Side-chain substitutions in a nanobody against a HEPN domain protein

The site on this HEPN domain-containing protein from Eubacteriales posed a problem of mixed chemistry. Its helices presented leucine, phenylalanine and isoleucine side chains among acidic residues and serines. A binder had to cover the nonpolar patches while leaving the neighbouring polar groups with either water or new partners.

Target sequence: MKDPKLELAEYRLQRAFETMEEAVALIRGNKSRGAINRLYYSVFYATRALLATKGLDYAKHSGVITFFQKEFIKTRLISVESGKTLVKAFKLRSEGDYQDFKEFNEEEVLQLHQECRKFLDEVSIYLSSLS

Starting nanobody (VHH): QVQLVESGGGLVQAGGSLRLSCAASGSIFIPNLMGWYRQAPGKQRDFLAVISTEGGTKYADSVKGRFTISRDNAKNTAYLQMNSLKVEDTAVYYCAAEYYVGGFRRYWGQGTQVTVSS

Co-folded model of the target and the binder:
């Protein structure tokens, strides 16, 4: 019988990659605010996949970020660079949600995309090694 | 329907080298991850190495420094270069591929025997 924690992690990883595909579609359509939103949620779901491996789940974004830092970054299971990516993506998504005239230039969106893809890549490698 | 075909196994003396190959076919997608595992008689299957589409890798401690995983995305093929082989490396070696678009799916090859003699 497959480990339920790993099963949930794999499902959340699937959602992360599906959300990244949504972000790519929005980037191609020059929908920068939407793209930033989807980039954040892609790494957010991947982060929740990691937390699932430890049986952790938090309702608030701040709880997800805090415990990701404590359980995976401080312990060096996941790179500091990916820790920075999650925080950056959260900040940019928050700016897009709450600042009425916030605009995101193309370079900023493409840079975040590259960083979020690297994040998803690292999470997928980590989860695969637990099999 | 995804199929994985391993090749390159065989008999080798301790200290020698082998290169395993694994070709994936049957999907329009490139596998998100390709990896290698092994299983000795009476033991559980062990993780050895994994590589992403972008070249990120992870190795089990038992093979780090001796084994190198690589992939050719154009051929949907992964390779495992095994150097400094030891008798304890004797096992059936399995390739795996993971796909995430349209659902999480993992596929396994049939396995290829590697036998290391002293």
């Amino acid at each position: 019988m497959k480990d339920p924690k790993l099963e949930l992690a794999e499902y959340r990883l699937q959602r992360a990659f599906e959300t990244m595909e949504e972000a790519v579609a929005l980037i191609r359509g020059n929908k920068s605010r939407g793209a930033i939103n989807r980039l954040y949620y892609s790494v957010f779901y991947a982060t929740r996949a990691l937390l699932a491996t430890k049986g952790l789940d938090y309702a608030k974004h701040s709880g997800v970020i805090t415990f990701f830092q404590k359980e995976f970054i401080k312990t060096r299971l996941i790179s500091v660079e990916s820790g920075k990516t999650l925080v950056k993506a959260f900040k940019l998504r928050s700016e897009g949600d709450y600042q009425d005239f916030k605009e995101f230039n193309e370079e900023e969106v493409l840079q975040l995309h590259q960083e979020c893809r690297k994040f998803l890549d690292e999470v997928s490698i980590y989860l695969s090694s637990l099999s | 329907q995804v199929q994985l075909v391993e090749s390159g196994g065989g008999l080798v003396q301790a200290g020698g080298s082998l290169r395993l190959s694994c070709a994936a076919s049957g999907s329009i997608f490139i596998p998100n991850l390709m990896g290698w595992y092994r299983q000795a008689p009476g033991k559980q299957r062990d993780f050895l190495a994994v590589i992403s589409t972008e070249g990120g890798t992870k190795y089990a401690d038992s093979v780090k420094g001796r084994f190198t995983i690589s992939r050719d995305n154009a051929k949907n093929t992964a390779y495992l270069q095994m150097n400094s082989l030891k008798v304890e490396d004797t096992a059936v070696y399995y390739c795996a591929a993971e796909y995430y678009v349209g659902g999480f799916r993992r596929y396994w090859g049939q396995g290829t025997q590697v036998t290391v003699s002293s």

All structures and changes in binding described here came from computation, and none was measured. Numbering is sequential along each chain and follows no antibody scheme.

The starting nanobody served as the first working design. Its CDR1 and CDR2 loops and nearby framework met the target between Arg117 and Ser129. CDR3 lay along the target helix carrying Glu10, Phe17 and Glu21, and also reached the target's C-terminal residues.

1. Ser52→Arg + Gly56→Ser. In CDR2, Ser52 hydrogen-bonded to target Asp121 and rested against Ile125, while Gly56 only grazed the same pair. The variant scored far below the working design. No reliable pose emerged, so contacts could not explain the loss, although both substitutions added bulk close to the target helix.

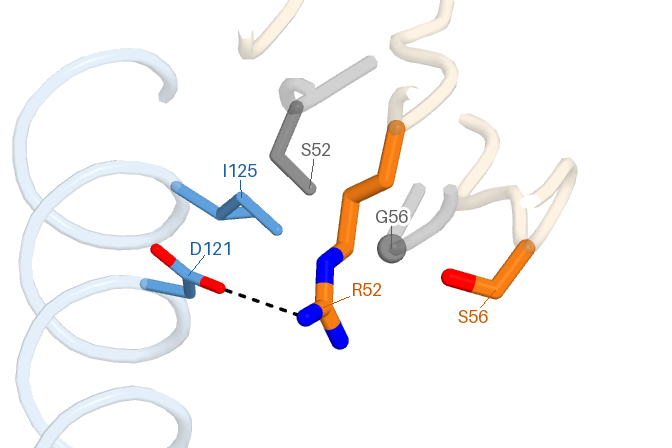
Ser52→Arg + Gly56→Ser near target Asp121 and Ile125, with old side chains in gray, new ones in orange and target residues in blue. Here and below, any dashes link polar atoms that lie close in one sampled model; only those that persist from model to model count as bonds in the text.

2. Ser52→Asn + Arg106→Ser. Ser52 supplied the hydrogen bond to target Asp121. Arg106 in CDR3 formed a salt bridge with target Glu10 and a hydrogen bond to Ser131, though it also sat near the target's positive Lys2. This pair was expected to hurt binding severely, and the complex could not be modelled with confidence. Disturbing polar contacts in two loops at once may have been too costly.

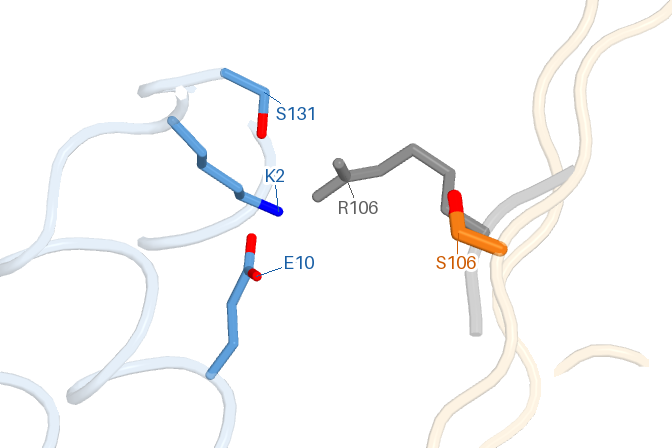
Arg106→Ser, overlaid on the working design's pose, with target Lys2, Glu10 and Ser131.

3. Glu54→Gly + Val101→Ile. Glu54 in CDR2 made a salt bridge with target Arg117, and Val101 in CDR3 leaned on target Glu21. The result scored about level with the working design, which was retained. Ile101 reached target Phe17 and Glu18 as well as Glu21, but the salt bridge disappeared, as did the hydrogen bonds from binder Tyr37 and Glu98 to target Ser128. Gains and losses may have cancelled.

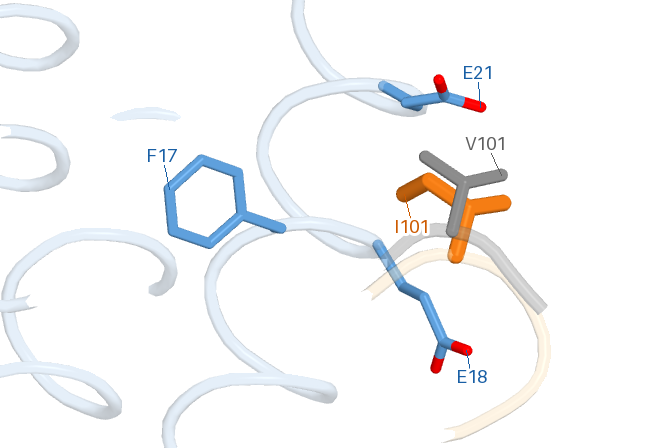
Val101→Ile beside target Phe17, Glu18 and Glu21.

4. Tyr100→Leu + Gly102→Ala. Within CDR3, Tyr100 covered target Leu13, Phe17 and Ser124, and Gly102 brushed target Glu18. Predicted binding hardly changed, and neither substitution was adopted. Leu100 still met target Leu13 and Phe17, Ala102 had no consistent partner, and binder Phe104 lost its backbone hydrogen bond to target Gln14. An aliphatic side chain seemed an adequate cover for this nonpolar patch.

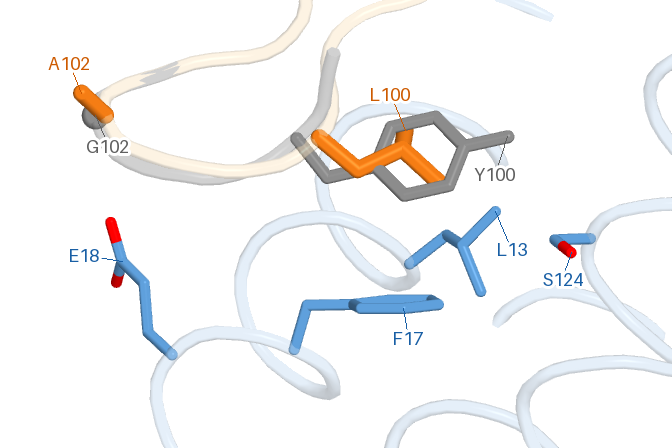
Tyr100→Leu + Gly102→Ala with target Leu13, Phe17, Glu18 and Ser124.

5. Ser52→Thr + Gly103→Leu. The Ser52 side chain lay against target Asp121 and Ile125, whereas Gly103 in CDR3 only skimmed target Gln14 and Glu18. This variant fell far below the working design. Thr52 touched the same residues without the hydrogen bond, and Leu103 found no lasting contact. Binder Leu33 also lost target Ile125, and Glu54 lost its salt bridge. Threonine's extra methyl may have upset a close fit, or leucine may have restricted CDR3.

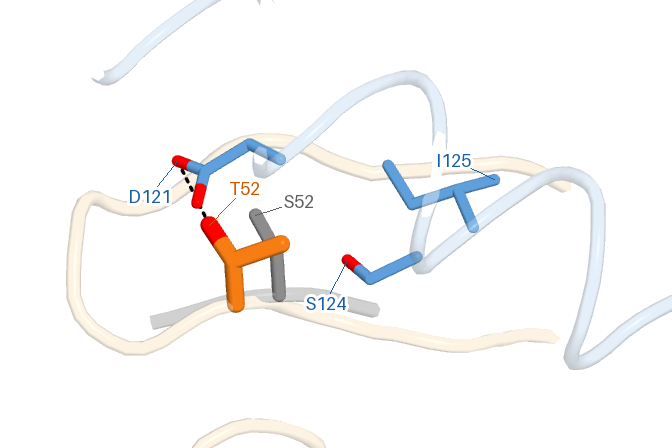
Ser52→Thr next to target Asp121, Ser124 and Ile125.

6. Gly56→Ser + Arg106→Glu. Gly56 lightly touched target Asp121 and Ile125, and Arg106 engaged target Glu10 and Ser131. Together the substitutions were expected to hurt considerably. Glu106 formed a salt bridge with target Lys2 but kept neither of arginine's bonds, while Ser56 grazed only Ile125. Depriving target Glu10 of its positive partner was a plausible cost, though the serine may have contributed.

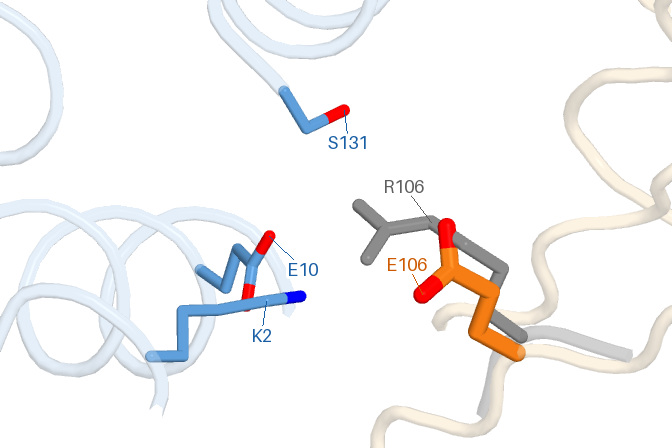
Arg106→Glu among target Lys2, Glu10 and Ser131.

7. Leu33→Phe + Tyr100→Arg. Leu33 in CDR1 sat on target Ser124 and Ile125, and Tyr100 on target Leu13, Phe17 and Ser124. The combination scored far below the working design. Phe33 added contacts with target Phe17 and Asp121, and Arg100 bonded to target Glu10 and Gln14. However, both hydrogen bonds to target Ser128 were lost, and binder Phe104 left Glu10. The larger residues apparently made their contacts at the expense of existing ones.

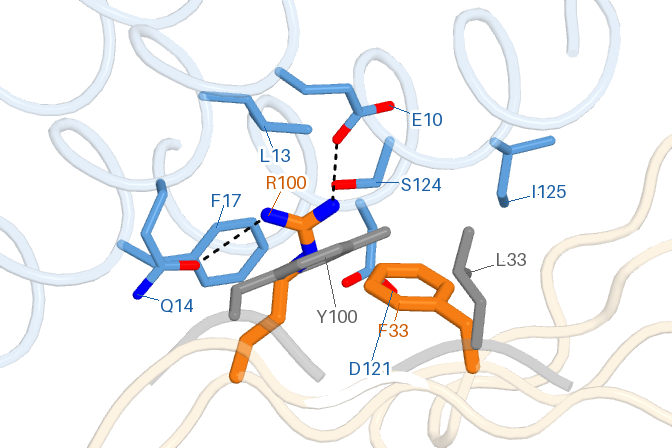
Leu33→Phe + Tyr100→Arg with target residues including Glu10, Gln14, Phe17, Asp121 and Ile125.

8. Ser52→Tyr + Gly103→Asn. Ser52 was bonded to target Asp121, and Gly103 made only glancing contact with target Gln14 and Glu18. A large drop in binding was predicted. There was no trustworthy pose to inspect, but a tyrosine ring may not have fitted where serine had.

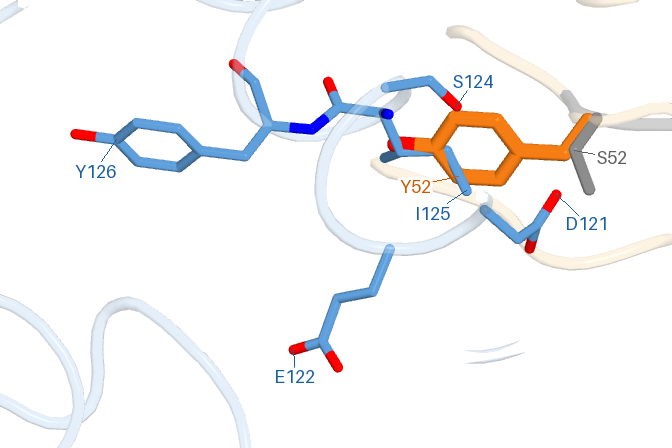
Ser52→Tyr, overlaid on the working design's pose, with target Asp121, Glu122, Ser124, Ile125 and Tyr126.

9. Gly56→Phe + Arg106→Thr. Gly56 lay at the edge of target Asp121 and Ile125, while Arg106 bridged target Glu10 and Ser131. The variant came out far below the working design, with its placement unresolved. Crowding by phenylalanine and loss of the positive charge were both possible causes.

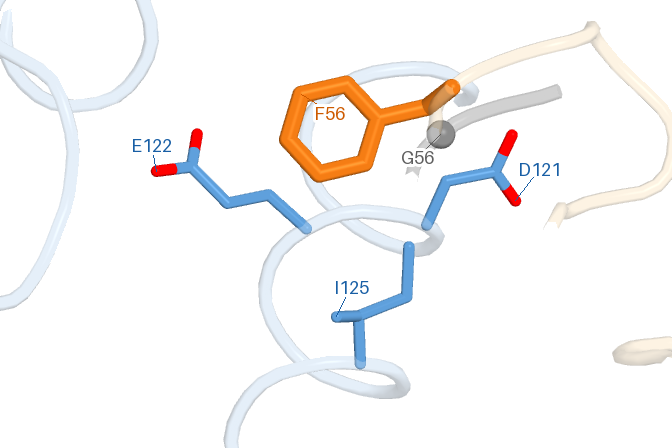
Gly56→Phe beside target Asp121, Glu122 and Ile125.

10. Gly56→Asp + Gly103→Arg. Both glycines made marginal contacts, the first with target Asp121 and Ile125, the second with target Gln14 and Glu18. These substitutions were expected to hurt. Asp56 placed a negative charge near target Asp121, and binder Ser52 lost its hydrogen bond to that residue. Arg103 merely brushed target Gln14, so the likely repulsion had no new salt bridge to offset it.

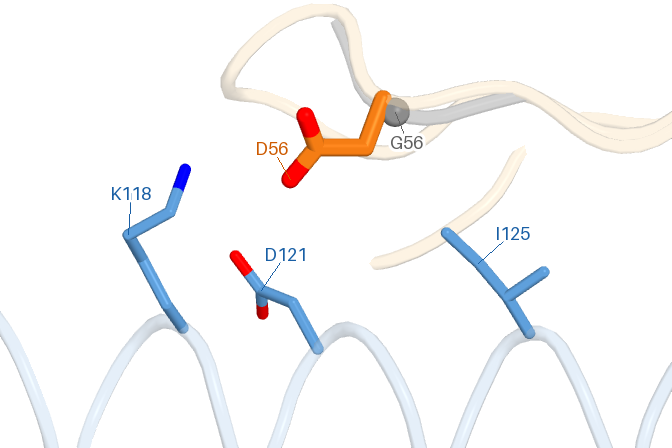
Gly56→Asp near target Lys118, Asp121 and Ile125.

11. Glu98→Arg + Val101→Leu. In CDR3, Glu98 hydrogen-bonded to target Ser128, and Val101 touched target Glu21. The variant scored above the working design and replaced it. Arg98 formed a salt bridge with target Glu10, lay against Ser128 and hydrogen-bonded to Ser131. Leu101 spread over target Phe17, Glu18 and Glu21, and binder Asn32 also reached Phe17. Better charge pairing and broader packing probably outweighed the framework contacts lost at target Ser128 and Ser129, although neither substitution was tried alone.

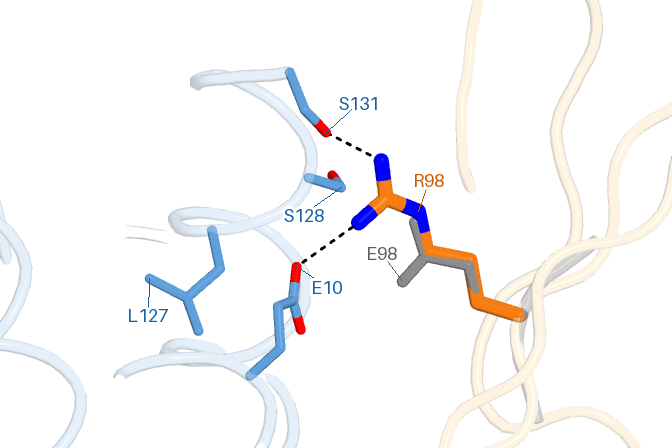
Glu98→Arg with target Glu10, Leu127, Ser128 and Ser131.

12. Arg98→Trp + Gly103→Thr. Arg98 now engaged target Glu10, Ser128 and Ser131, and Gly103 grazed target Gln14. Against the new working design, this pair scored lower. Trp98 kept only the packing against target Ser128, Thr103 gained nothing, and binder Phe104 lost its backbone hydrogen bond. Binder Arg106 bonded to target Ser131 again, but neither that nor the aromatic bulk seemed to compensate.

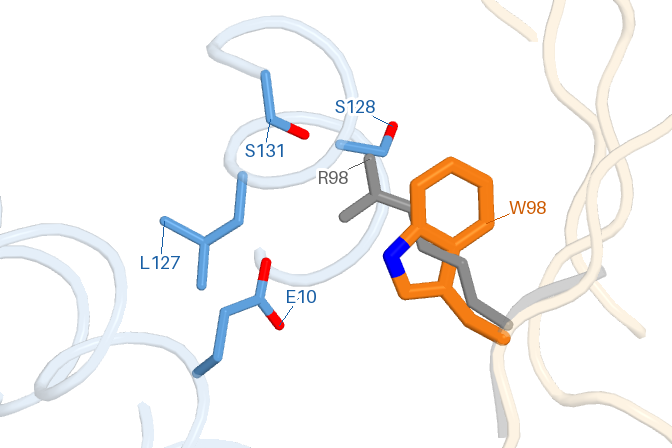
Arg98→Trp with target Glu10, Leu127, Ser128 and Ser131.

13. Ser52→Glu + Lys58→Tyr. Both CDR2 residues rested on target Ile125, with Ser52 hydrogen-bonded to target Asp121 and Lys58 to target Ser129. The change was expected to hurt greatly and yielded no dependable structure. Glutamate may have been repelled by Asp121, but the tyrosine's share remained unknown.

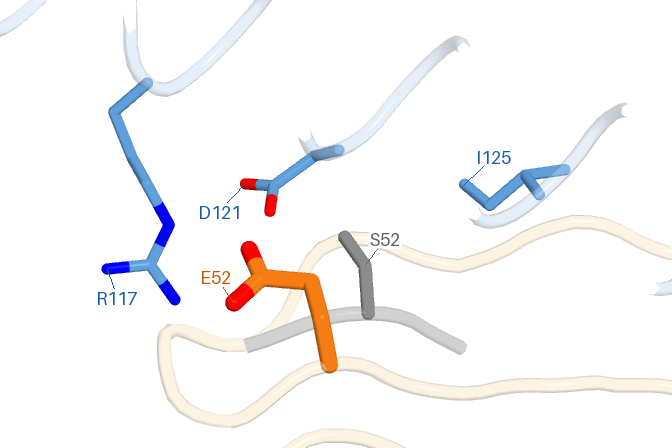
Ser52→Glu near target Arg117, Asp121 and Ile125.

14. Asn32→Met + Leu33→Tyr. In CDR1, Asn32 contacted target Phe17, and Leu33 contacted target Ser124 and Ile125. The outcome was far below the working design. Met32 stayed on Phe17 and Tyr33 hydrogen-bonded to target Asp121, but the nanobody shifted. Its framework gained contacts while Ser52 lost its packing and Glu54 its backbone hydrogen bond to Asp121. As in variant 7, a ring at position 33 may have displaced other parts of the interface.

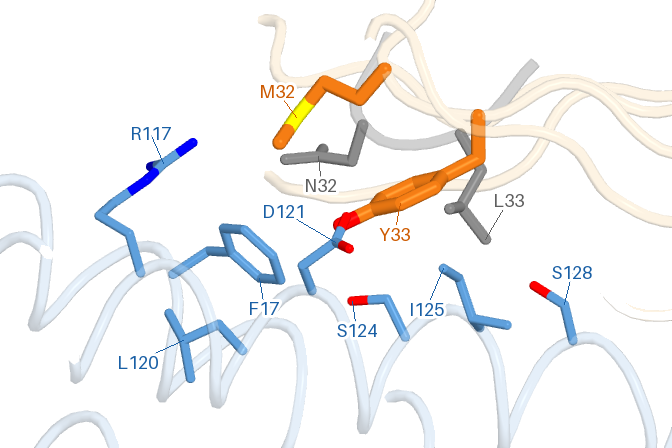
Asn32→Met + Leu33→Tyr with target residues including Phe17, Asp121, Ser124 and Ile125.

15. Glu54→Gly + Arg106→Glu. In the working design, Glu54 touched target Arg117 and bonded to Asp121 through its backbone, which brought two acidic side chains close together. Arg106 by now only grazed target Ser131. The pair was expected to help, and this variant became the working design. Gly54 kept the backbone bond without the like charge, and Glu106 made no persistent contact. Both substitutions had appeared without benefit in variants 3 and 6, where each removed a salt bridge. Here neither did, and binder Arg98 already partnered target Glu10, which may explain the difference.

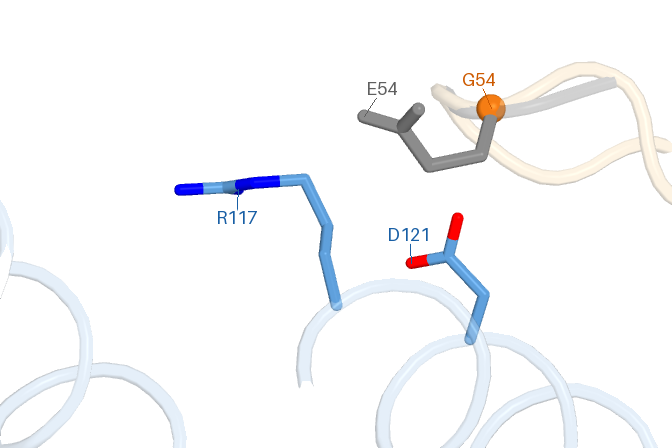
Glu54→Gly beside target Arg117 and Asp121.

16. Val50→His + Arg98→Tyr. Val50 in CDR2 sat against target Ile125, and Arg98 held target Glu10, Ser128 and Ser131. This variant scored far below the working design and could not be placed reliably. It put a polar ring at a nonpolar contact and removed the positive partner of Glu10, either of which could have been responsible.

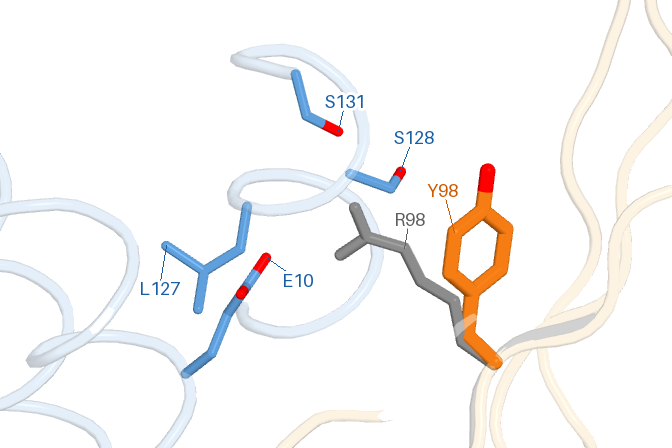
Arg98→Tyr, overlaid on the working design's pose, with target Glu10, Leu127, Ser128 and Ser131.

The best design overall was variant 15, carrying Glu54→Gly + Glu98→Arg + Val101→Leu + Arg106→Glu. It scored far above the starting nanobody, and its interface was modelled with confidence.

Final sequence: QVQLVESGGGLVQAGGSLRLSCAASGSIFIPNLMGWYRQAPGKQRDFLAVISTGGGTKYADSVKGRFTISRDNAKNTAYLQMNSLKVEDTAVYYCAARYYLGGFREYWGQGTQVTVSS

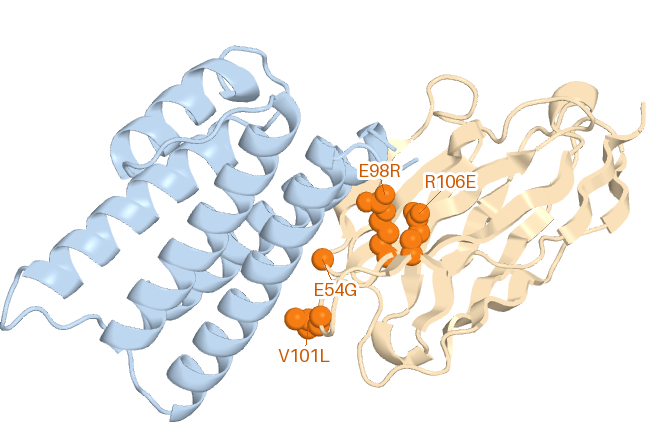
The whole final complex, with the target in pale blue, the binder in pale orange and side chains that differ from the start as orange spheres.

Because every variant paired two substitutions, preferences at single positions remained inferences. Around target Asp121 and Ile125, the predictions favored compact binder residues: a hydrogen-bonding serine at 52, glycines at 54 and 56, and aliphatic Leu33 and Val50, with Lys58 also lying against Ile125. Target Glu10 appeared to need a positive partner, best supplied by binder Arg98, which also reached target Ser131. Along the target helix from Glu10 to Glu21, the favored cover came from binder Phe104, tyrosine at 100 (with leucine tolerated) and leucine at 101.

The predictions disfavored every variant that enlarged binder Ser52, replaced Gly56 or Gly103, or put an aromatic ring at 33. They also argued against acidic side chains beside target Asp121, and against giving up binder Arg106 unless another arginine already paired with target Glu10.